# Tuning a nanobody against the UPF0201 protein TCELL_0077

The starting design is a 123-residue nanobody that lays all three CDR loops across the β-strands of its target, the UPF0201 protein TCELL_0077 from Desulfurococcaceae. Nothing here has been assayed: the structures and all effects on binding are a model's predictions.

Target sequence: MPRVTVEAEVRPTESVEKVKRAVQNFFAGDLLVLEVREGWFIVRGVSDSIESLRALRDRARAEGIEPALRSYLVKNRRGNTTSLMLHKQAAYVGRISLIDTPKESPLGPITITIEGDDLDQSIDYLTSS

Starting design: QVQLQESGGGLVQAGGSLRLSCTASGRTSGIYVMGWFRQAPGKDREFVAAIRSIFDSTDNAGSVKGRFTISRDNAKNTVYLQMNSLKPEDTAVYYCAASTLLFTGVRELYEYWGQGTQVTVSS

In silico complex, binder last:
Amino acid sequence: MPRVTVEAEVRPTESVEKVKRAVQNFFAGDLLVLEVREGWFIVRGVSDSIESLRALRDRARAEGIEPALRSYLVKNRRGNTTSLMLHKQAAYVGRISLIDTPKESPLGPITITIEGDDLDQSIDYLTSS
Amino acid sequence: QVQLQESGGGLVQAGGSLRLSCTASGRTSGIYVMGWFRQAPGKDREFVAAIRSIFDSTDNAGSVKGRFTISRDNAKNTVYLQMNSLKPEDTAVYYCAASTLLFTGVRELYEYWGQGTQVTVSS
């Protein structure tokens, strides 16, 4: 079974509720909010099911970007792990914007990490039509 | 649980080099950050460097930037800290740490810790 981890920073100028909503547009699961410094938080979720990312799959289909998402996930593969970064502001409005460096999302990205022996099946699930 | 074992500490003259190693064993799934903290006598444990197993990225504390390099051998679940141009101020116990979070610089967010290895830099 895959391990799905989502993480996003909440900078002091941001709302915890808005960042949680941005994450929840793509991740189905409980979210923990951890304060790392005064006014600076991390939103984190963990799931043992690739279906926690069903909304990501559905949005990729709606935007017609399955081949690009597949190429992205294969490129980022490290052994039994792959990952993606989403532009946080685009994610808040329900849009997929895949980025390659954290700086492309001005207040940090939403990072999703997928790990498991069945990683190819997880990539297929997310990128199927 | 995860166990972390450090090695490579010792006594070195100022300007010298040491390489620390830390090997993780046990249930390492979900651990995507490994790094180093250090504690000098009478001071709090402070961040030194960390490496993520995703995105091939590293972070260094400002005080060691350009002198210390962290690297990872994914096949062996081992991280290394190459310490060059050592100064007496670098004298401390160095602790390996591991985290399930991608945020690197906050000691309290690391769940797993090694026993520490002494580094002493003589003038």
């Amino acid at each position: 079974m895959p391990r799905v981890t989502v993480e996003a920073e909440v900078r002091p100028t941001e709302s915890v509720e808005k960042v949680k909503r941005a994450v929840q547009n793509f991740f189905a699961g409980d979210l923990l909010v951890l304060e790392v410094r005064e006014g600076w938080f991390i939103v984190r979720g963990v799931s043992d099911s690739i279906e926690s990312l069903r909304a990501l799959r559905d949005r990729a289909r709606a935007e017609g970007i399955e081949p690009a998402l597949r190429s992205y996930l294969v490129k980022n593969r490290r052994g039994n792990t792959t990952s993606l970064m989403l532009h946080k502001q685009a994610a808040y409005v329900g849009r997929i914007s895949l980025i390659d460096t954290p700086k492309e999302s001005p207040l940090g990205p939403i990072t999703i990490t997928i790990e498991g022996d069945d990683l190819d099946q997880s990539i297929d699930y997310l990128t199927s039509s | 649980q995860v166990q972390l074992q450090e090695s490579g500490g010792g006594l070195v003259q100022a300007g010298g080099s040491l390489r620390l190693s830390c090997t993780a064993s046990g249930r390492t799934s979900g651990i995507y950050v490994m790094g180093w903290f250090r504690q000098a006598p009478g001071k709090d444990r402070e961040f030194v460097a960390a490496i993520r197993s995703i995105f091939d990225s590293t972070d260094n504390a400002g005080s060691v930037k350009g002198r210390f390099t962290i690297s990872r051998d994914n096949a062996k679940n081992t991280v290394y800290l190459q310490m060059n141009s050592l100064k007496p101020e670098d004298t401390a116990v160095y602790y390996c740490a591991a985290s399930t979070l991608l945020f690197t610089g906050v000691r309290e967010l690391y769940e797993y810790w090694g026993q520490g290895t002494q580094v002493t830099v003589s003038s």

Numbering runs sequentially along each chain and follows no antibody scheme. CDR1 gathers around target E115, which takes hydrogen bonds from binder S29, Y32 and the backbone of G30. In CDR2, I54 and F55 cover the area around target S83, while binder D56 forms a salt bridge with target R78.

In CDR3, T100 hydrogen-bonds to target R44, and binder L102 and F103 make backbone hydrogen bonds with target E7. The side chains of binder L101, F103 and L109 spread over a patch that includes target L34, V36 and I42. Each candidate is made from the working design, the best so far, and is compared with it.

## F55→K

Replacing binder F55 with lysine gives a large predicted loss. The phenyl ring lies against target S83, L84, M85 and T111, and with lysine there the nanobody cannot be placed reliably. The likely cost is trading a broad nonpolar face for a flexible chain whose charge needs water or an acidic partner. F55 stays.

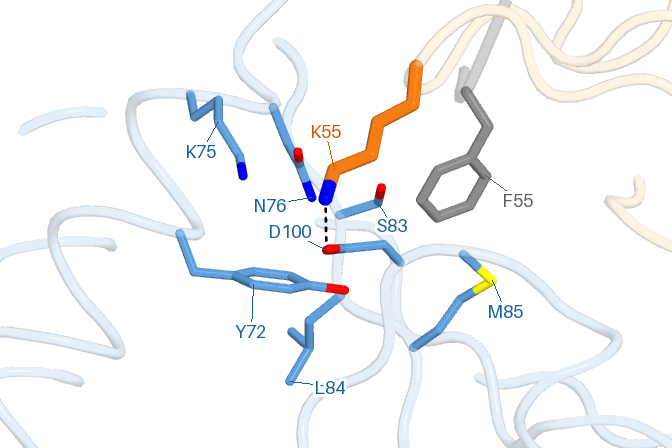
F55→K near target S83, L84 and M85, with the old side chain in gray, the new one in orange and target residues in blue. Throughout, dashed lines are the polar contacts of just the one model drawn; the text goes by what most predictions agree on, which may be fewer bonds.

## G30→P + I54→S

The candidate carrying G30→P + I54→S ranks far lower and is dropped. In the working design, the backbone of binder G30 bonds to target E115 and binder I54 leans on target S83; the candidate has no dependable docking geometry. Proline lacks an amide hydrogen to donate, and serine gives up most of isoleucine's nonpolar surface, so either change could be responsible.

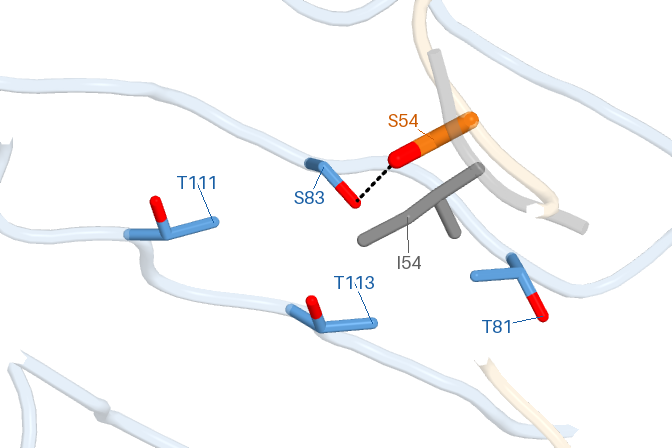
I54→S beside target T81, S83, T111 and T113.

## G30→Y + Y32→L

With G30→Y + Y32→L, predicted affinity decreases sharply. Binder Y32 rests against target T113 and E115 and, like the G30 backbone, hydrogen-bonds to that glutamate. Leucine has no polar group to replace the hydroxyl, and a tyrosine at position 30 may crowd the loop. The model finds no convincing complex to distinguish these explanations, and neither change is kept.

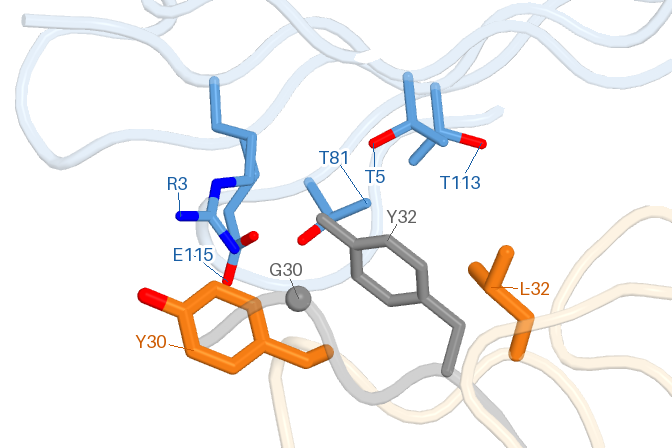
G30→Y + Y32→L with target R3, T5, T81, T113 and E115.

## D56→Y

Tyrosine in place of binder D56 brings a large predicted loss. The aspartate pairs with R78 on a target loop, a salt bridge that a neutral ring cannot reproduce. The candidate's placement is uncertain, so lost charge pairing is only a plausible cause, and added bulk may contribute. The aspartate remains.

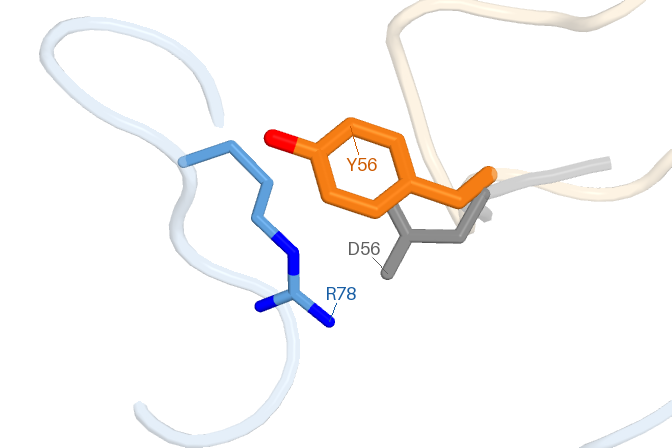
D56→Y opposite target R78.

## Y32→I + F103→Y

Together, Y32→I + F103→Y rank far below the working design, and the pair is set aside. Isoleucine removes the ring and hydroxyl that meet target T113 and E115. Tyrosine adds a hydroxyl to the ring that sits among target E9, V36 and I42. No trustworthy bound arrangement emerges, and this candidate alone cannot say which change does the damage.

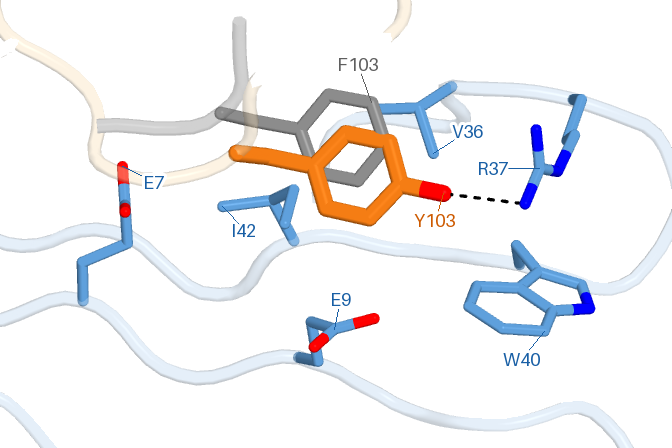
F103→Y among target E7, E9, V36, R37, W40 and I42.

## L109→Y

Predicted affinity decreases steeply when binder L109 becomes tyrosine. The leucine makes a simple nonpolar contact with target V36, whereas the candidate has no well-defined position on the target. A longer, more polar ring may fit poorly, although such a modest contact hardly explains so large a loss. L109 is retained.

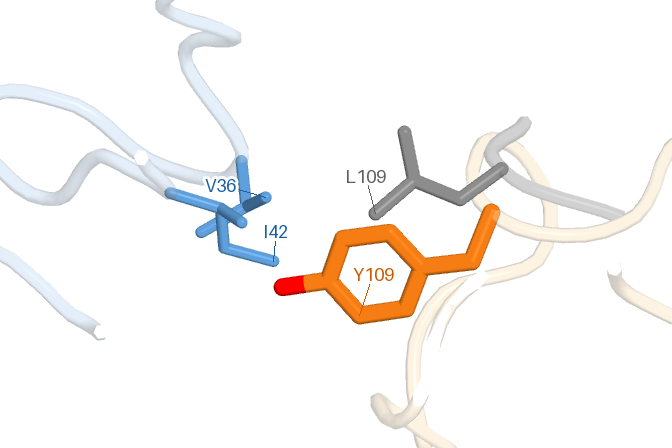
L109→Y, laid onto the working design's pose, near target V36 and I42.

## S29→D

The change S29→D produces a large predicted loss. Binder S29 hydrogen-bonds to target E115, and aspartate would bring a negative charge up to that carboxylate. Repulsion is the natural inference, though the modelled complex is too uncertain to show it. The working design is still the starting sequence.

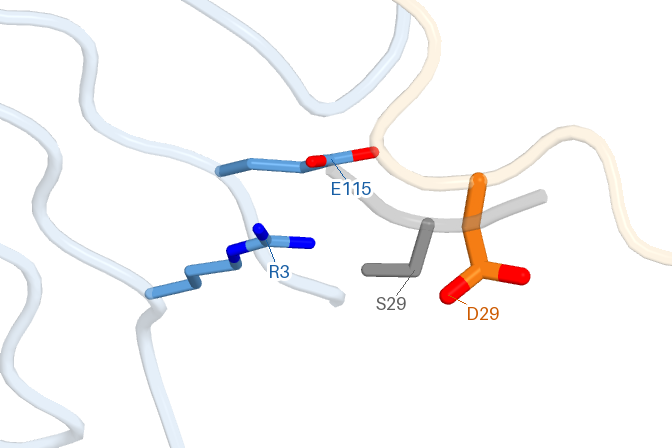
S29→D next to target R3 and E115.

## L101→M

Methionine in place of binder L101 gives a predicted gain. Leucine contacts target E7, L34 and R44; methionine keeps those neighbours and also reaches target I42. Its longer, flexible side chain seems to settle further into the nonpolar patch. L101→M enters the working design.

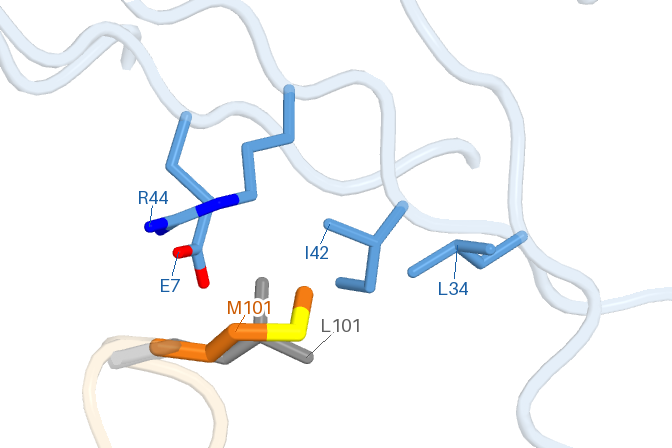
L101→M with target E7, L34, I42 and R44.

## S29→T + F103→Y

The candidate with S29→T + F103→Y ranks higher, and both changes are carried forward. Binder T29 gives up serine's hydrogen bond and only grazes target R3 and E115. Binder Y103 keeps the backbone bond with target E7 and the packing against E9, V36 and I42. It also hydrogen-bonds to target R37, which F103 simply rests against in the preceding working design.

That bond is a tempting explanation, but neither change is tested alone. Tyrosine is evidently acceptable at 103 in this background, which casts suspicion on Y32→I in the earlier pair.

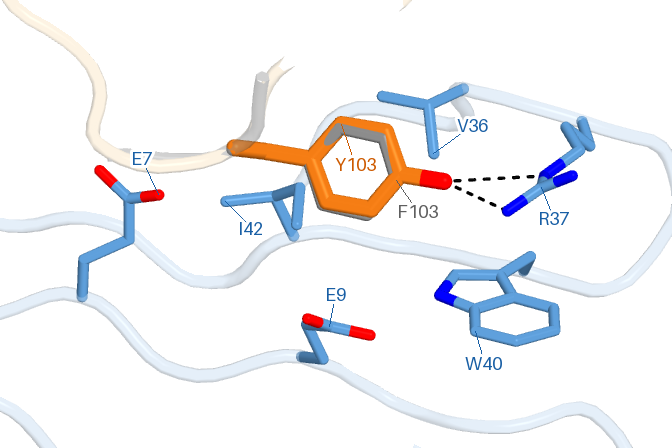
F103→Y shown against target E7, E9, V36, R37, W40 and I42.

## Y32→N + I54→V

A large predicted loss follows Y32→N + I54→V. Binder N32 only brushes target R44 and T113, leaving target E115 without the tyrosine's packing or hydrogen bond. Binder V54 still meets target S83, and binder F55 picks up a contact with target N76.

The contacts point mainly to position 32, where a short polar side chain apparently cannot stand in for a long aromatic one, though the valine may share the blame. The working design keeps Y32 and I54.

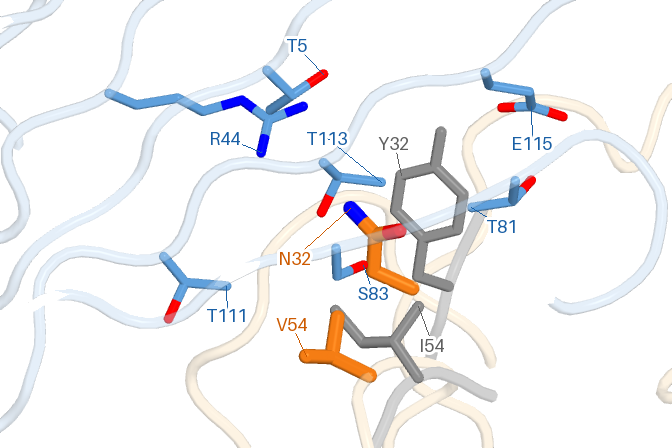
Y32→N + I54→V with target residues including R44, S83, T113 and E115.

## D56→Y + L102→R

Combining D56→Y + L102→R decreases predicted affinity greatly. The salt bridge to target R78 is again removed, along with the leucine side chain that lies against target E7 and T111. Arginine might look like a partner for that glutamate, but no credible complex appears. Since D56→Y already fares badly alone, we learn only that arginine does not rescue it. Both changes are discarded.

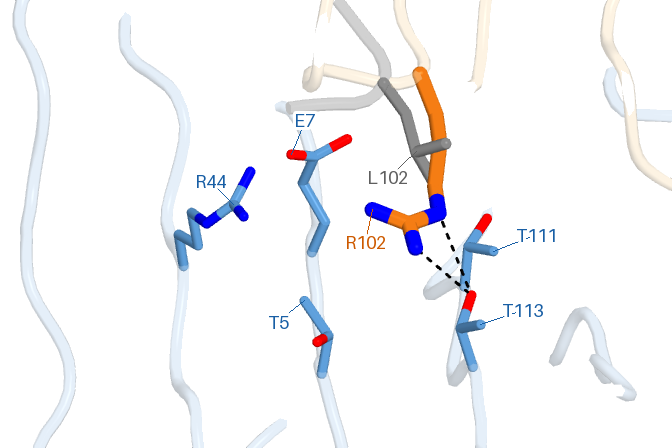
L102→R near target T5, E7, R44, T111 and T113.

## M101→S

Shortening binder M101 to serine ranks far lower. Serine gains a hydrogen bond to target E7 but abandons methionine's packing against target E7, L34, I42 and R44.

The disturbance spreads. Binder Y103 loses its backbone bond with target E7 and merely touches it, binder L102 stops packing against that residue, and binder Y32 no longer lies against target E115. Nonpolar bulk at 101 probably helps seat the surrounding loops, which the new hydrogen bond does not make up for. The serine is not kept.

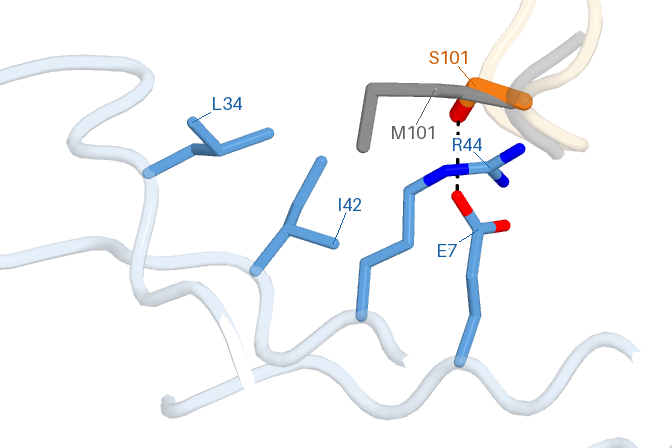
M101→S beside target E7, L34, I42 and R44.

## Y103→F + L109→W

Y103→F + L109→W results in a large predicted loss, leaving the working design unchanged. Locally the contacts look reasonable: binder F103 loses the hydrogen bond to target R37 but meets target W40, binder W109 spans target L34 and V36, and binder V106 also reaches target V36.

Elsewhere, target E115 loses the backbone bond from binder G30 and the packing from Y32, and binder M101 leaves target L34. Binder R72 also comes close to the like charge of target R78. The bulky tryptophan may shift the whole nanobody, which would fit the result for L109→Y, but its effect is not isolated here.

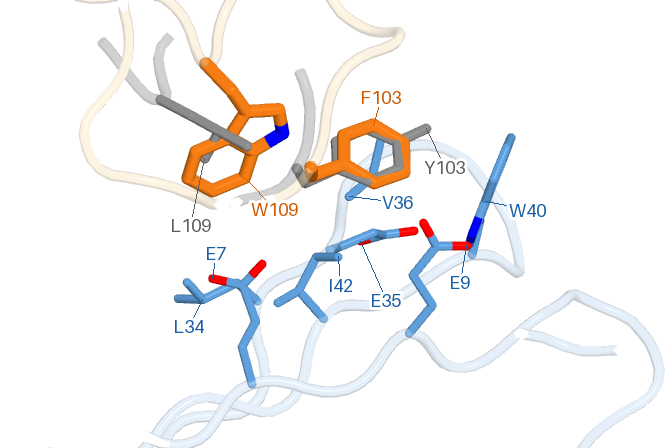
Y103→F + L109→W with target residues including E9, L34, V36, W40 and I42.

## M101→I

Predicted affinity increases with isoleucine at binder position 101, and this candidate becomes the working design. I101 holds on to target I42 and R44 while giving up E7 and L34, and binder Y103 gains a contact with target W40.

Both methionine and isoleucine reach target I42, whereas leucine and serine do not, so that contact may matter more than broad coverage. Isoleucine's β-branched side chain also has less freedom to lose on binding, a possible reason for its advantage over methionine.

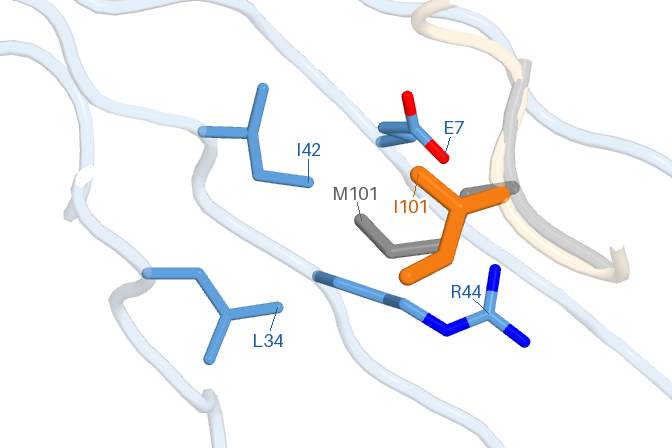
M101→I among target E7, L34, I42 and R44.

## G30→L

Leucine at binder position 30 gives a large predicted loss and is not adopted. G30 meets target E115 through its backbone, and once it carries this side chain the model cannot settle on a binding mode. Leucine still has an amide hydrogen, so crowding or the loss of a backbone conformation suited to glycine is the likelier cause. Either would also fit the paired candidates with proline and tyrosine here.

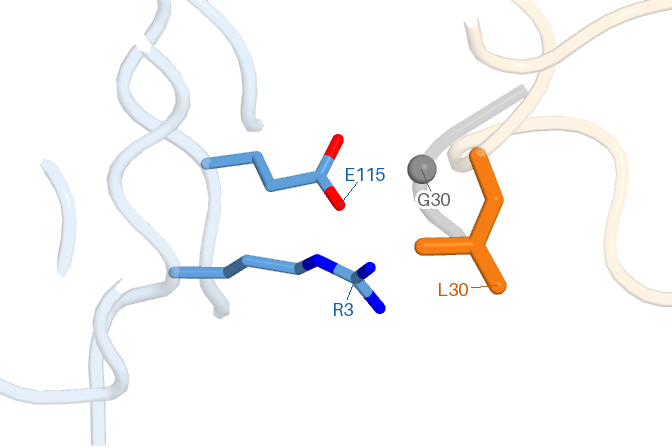
G30→L close to target R3 and E115.

## The resulting design and what the target wants

The best design overall is the M101→I candidate, which differs from the start by S29→T + L101→I + F103→Y. It ranks far higher than the starting design, and its interface is predicted with confidence.

Final design: QVQLQESGGGLVQAGGSLRLSCTASGRTTGIYVMGWFRQAPGKDREFVAAIRSIFDSTDNAGSVKGRFTISRDNAKNTVYLQMNSLKPEDTAVYYCAASTILYTGVRELYEYWGQGTQVTVSS

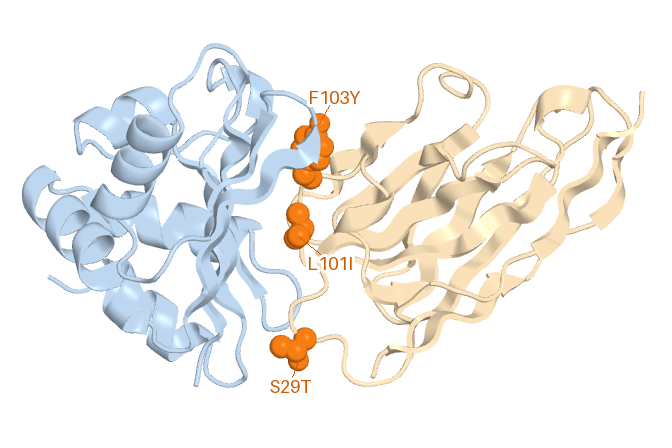
The whole final complex, with the target in pale blue, the binder in pale orange and the side chains that differ from the start as orange spheres.

In CDR3, the predictions favor a nonpolar side chain at 101 that reaches target I42 and lies along R44, with isoleucine the best of those tried. Around it, binder T100 bonds to target R44, and binder L102 and Y103 make backbone bonds with target E7. An aromatic ring at 103 covers target E9, V36, W40 and I42, with binder V106 alongside on target V36. Tyrosine at 103 and threonine at 29 are supported only as a pair, and the hydrogen bond to target R37 is not among the final contacts.

In CDR1, they favor glycine at 30 and tyrosine at 32 facing target E115, although Y32 is only ever changed together with another residue. In CDR2, they favor phenylalanine at 55 over target S83, L84 and M85, and aspartate at 56 opposite target R78. The evidence for a nonpolar residue at 54 is weaker.

The predictions argue against a negative charge at 29, bulk at 30, lysine at 55, loss of the acid at 56, a small polar residue at 101 and large aromatics at 109. The preferred binder keeps its polar links to target E7, R44, R78 and E115 and refines the nonpolar fit between them with side chains of similar size.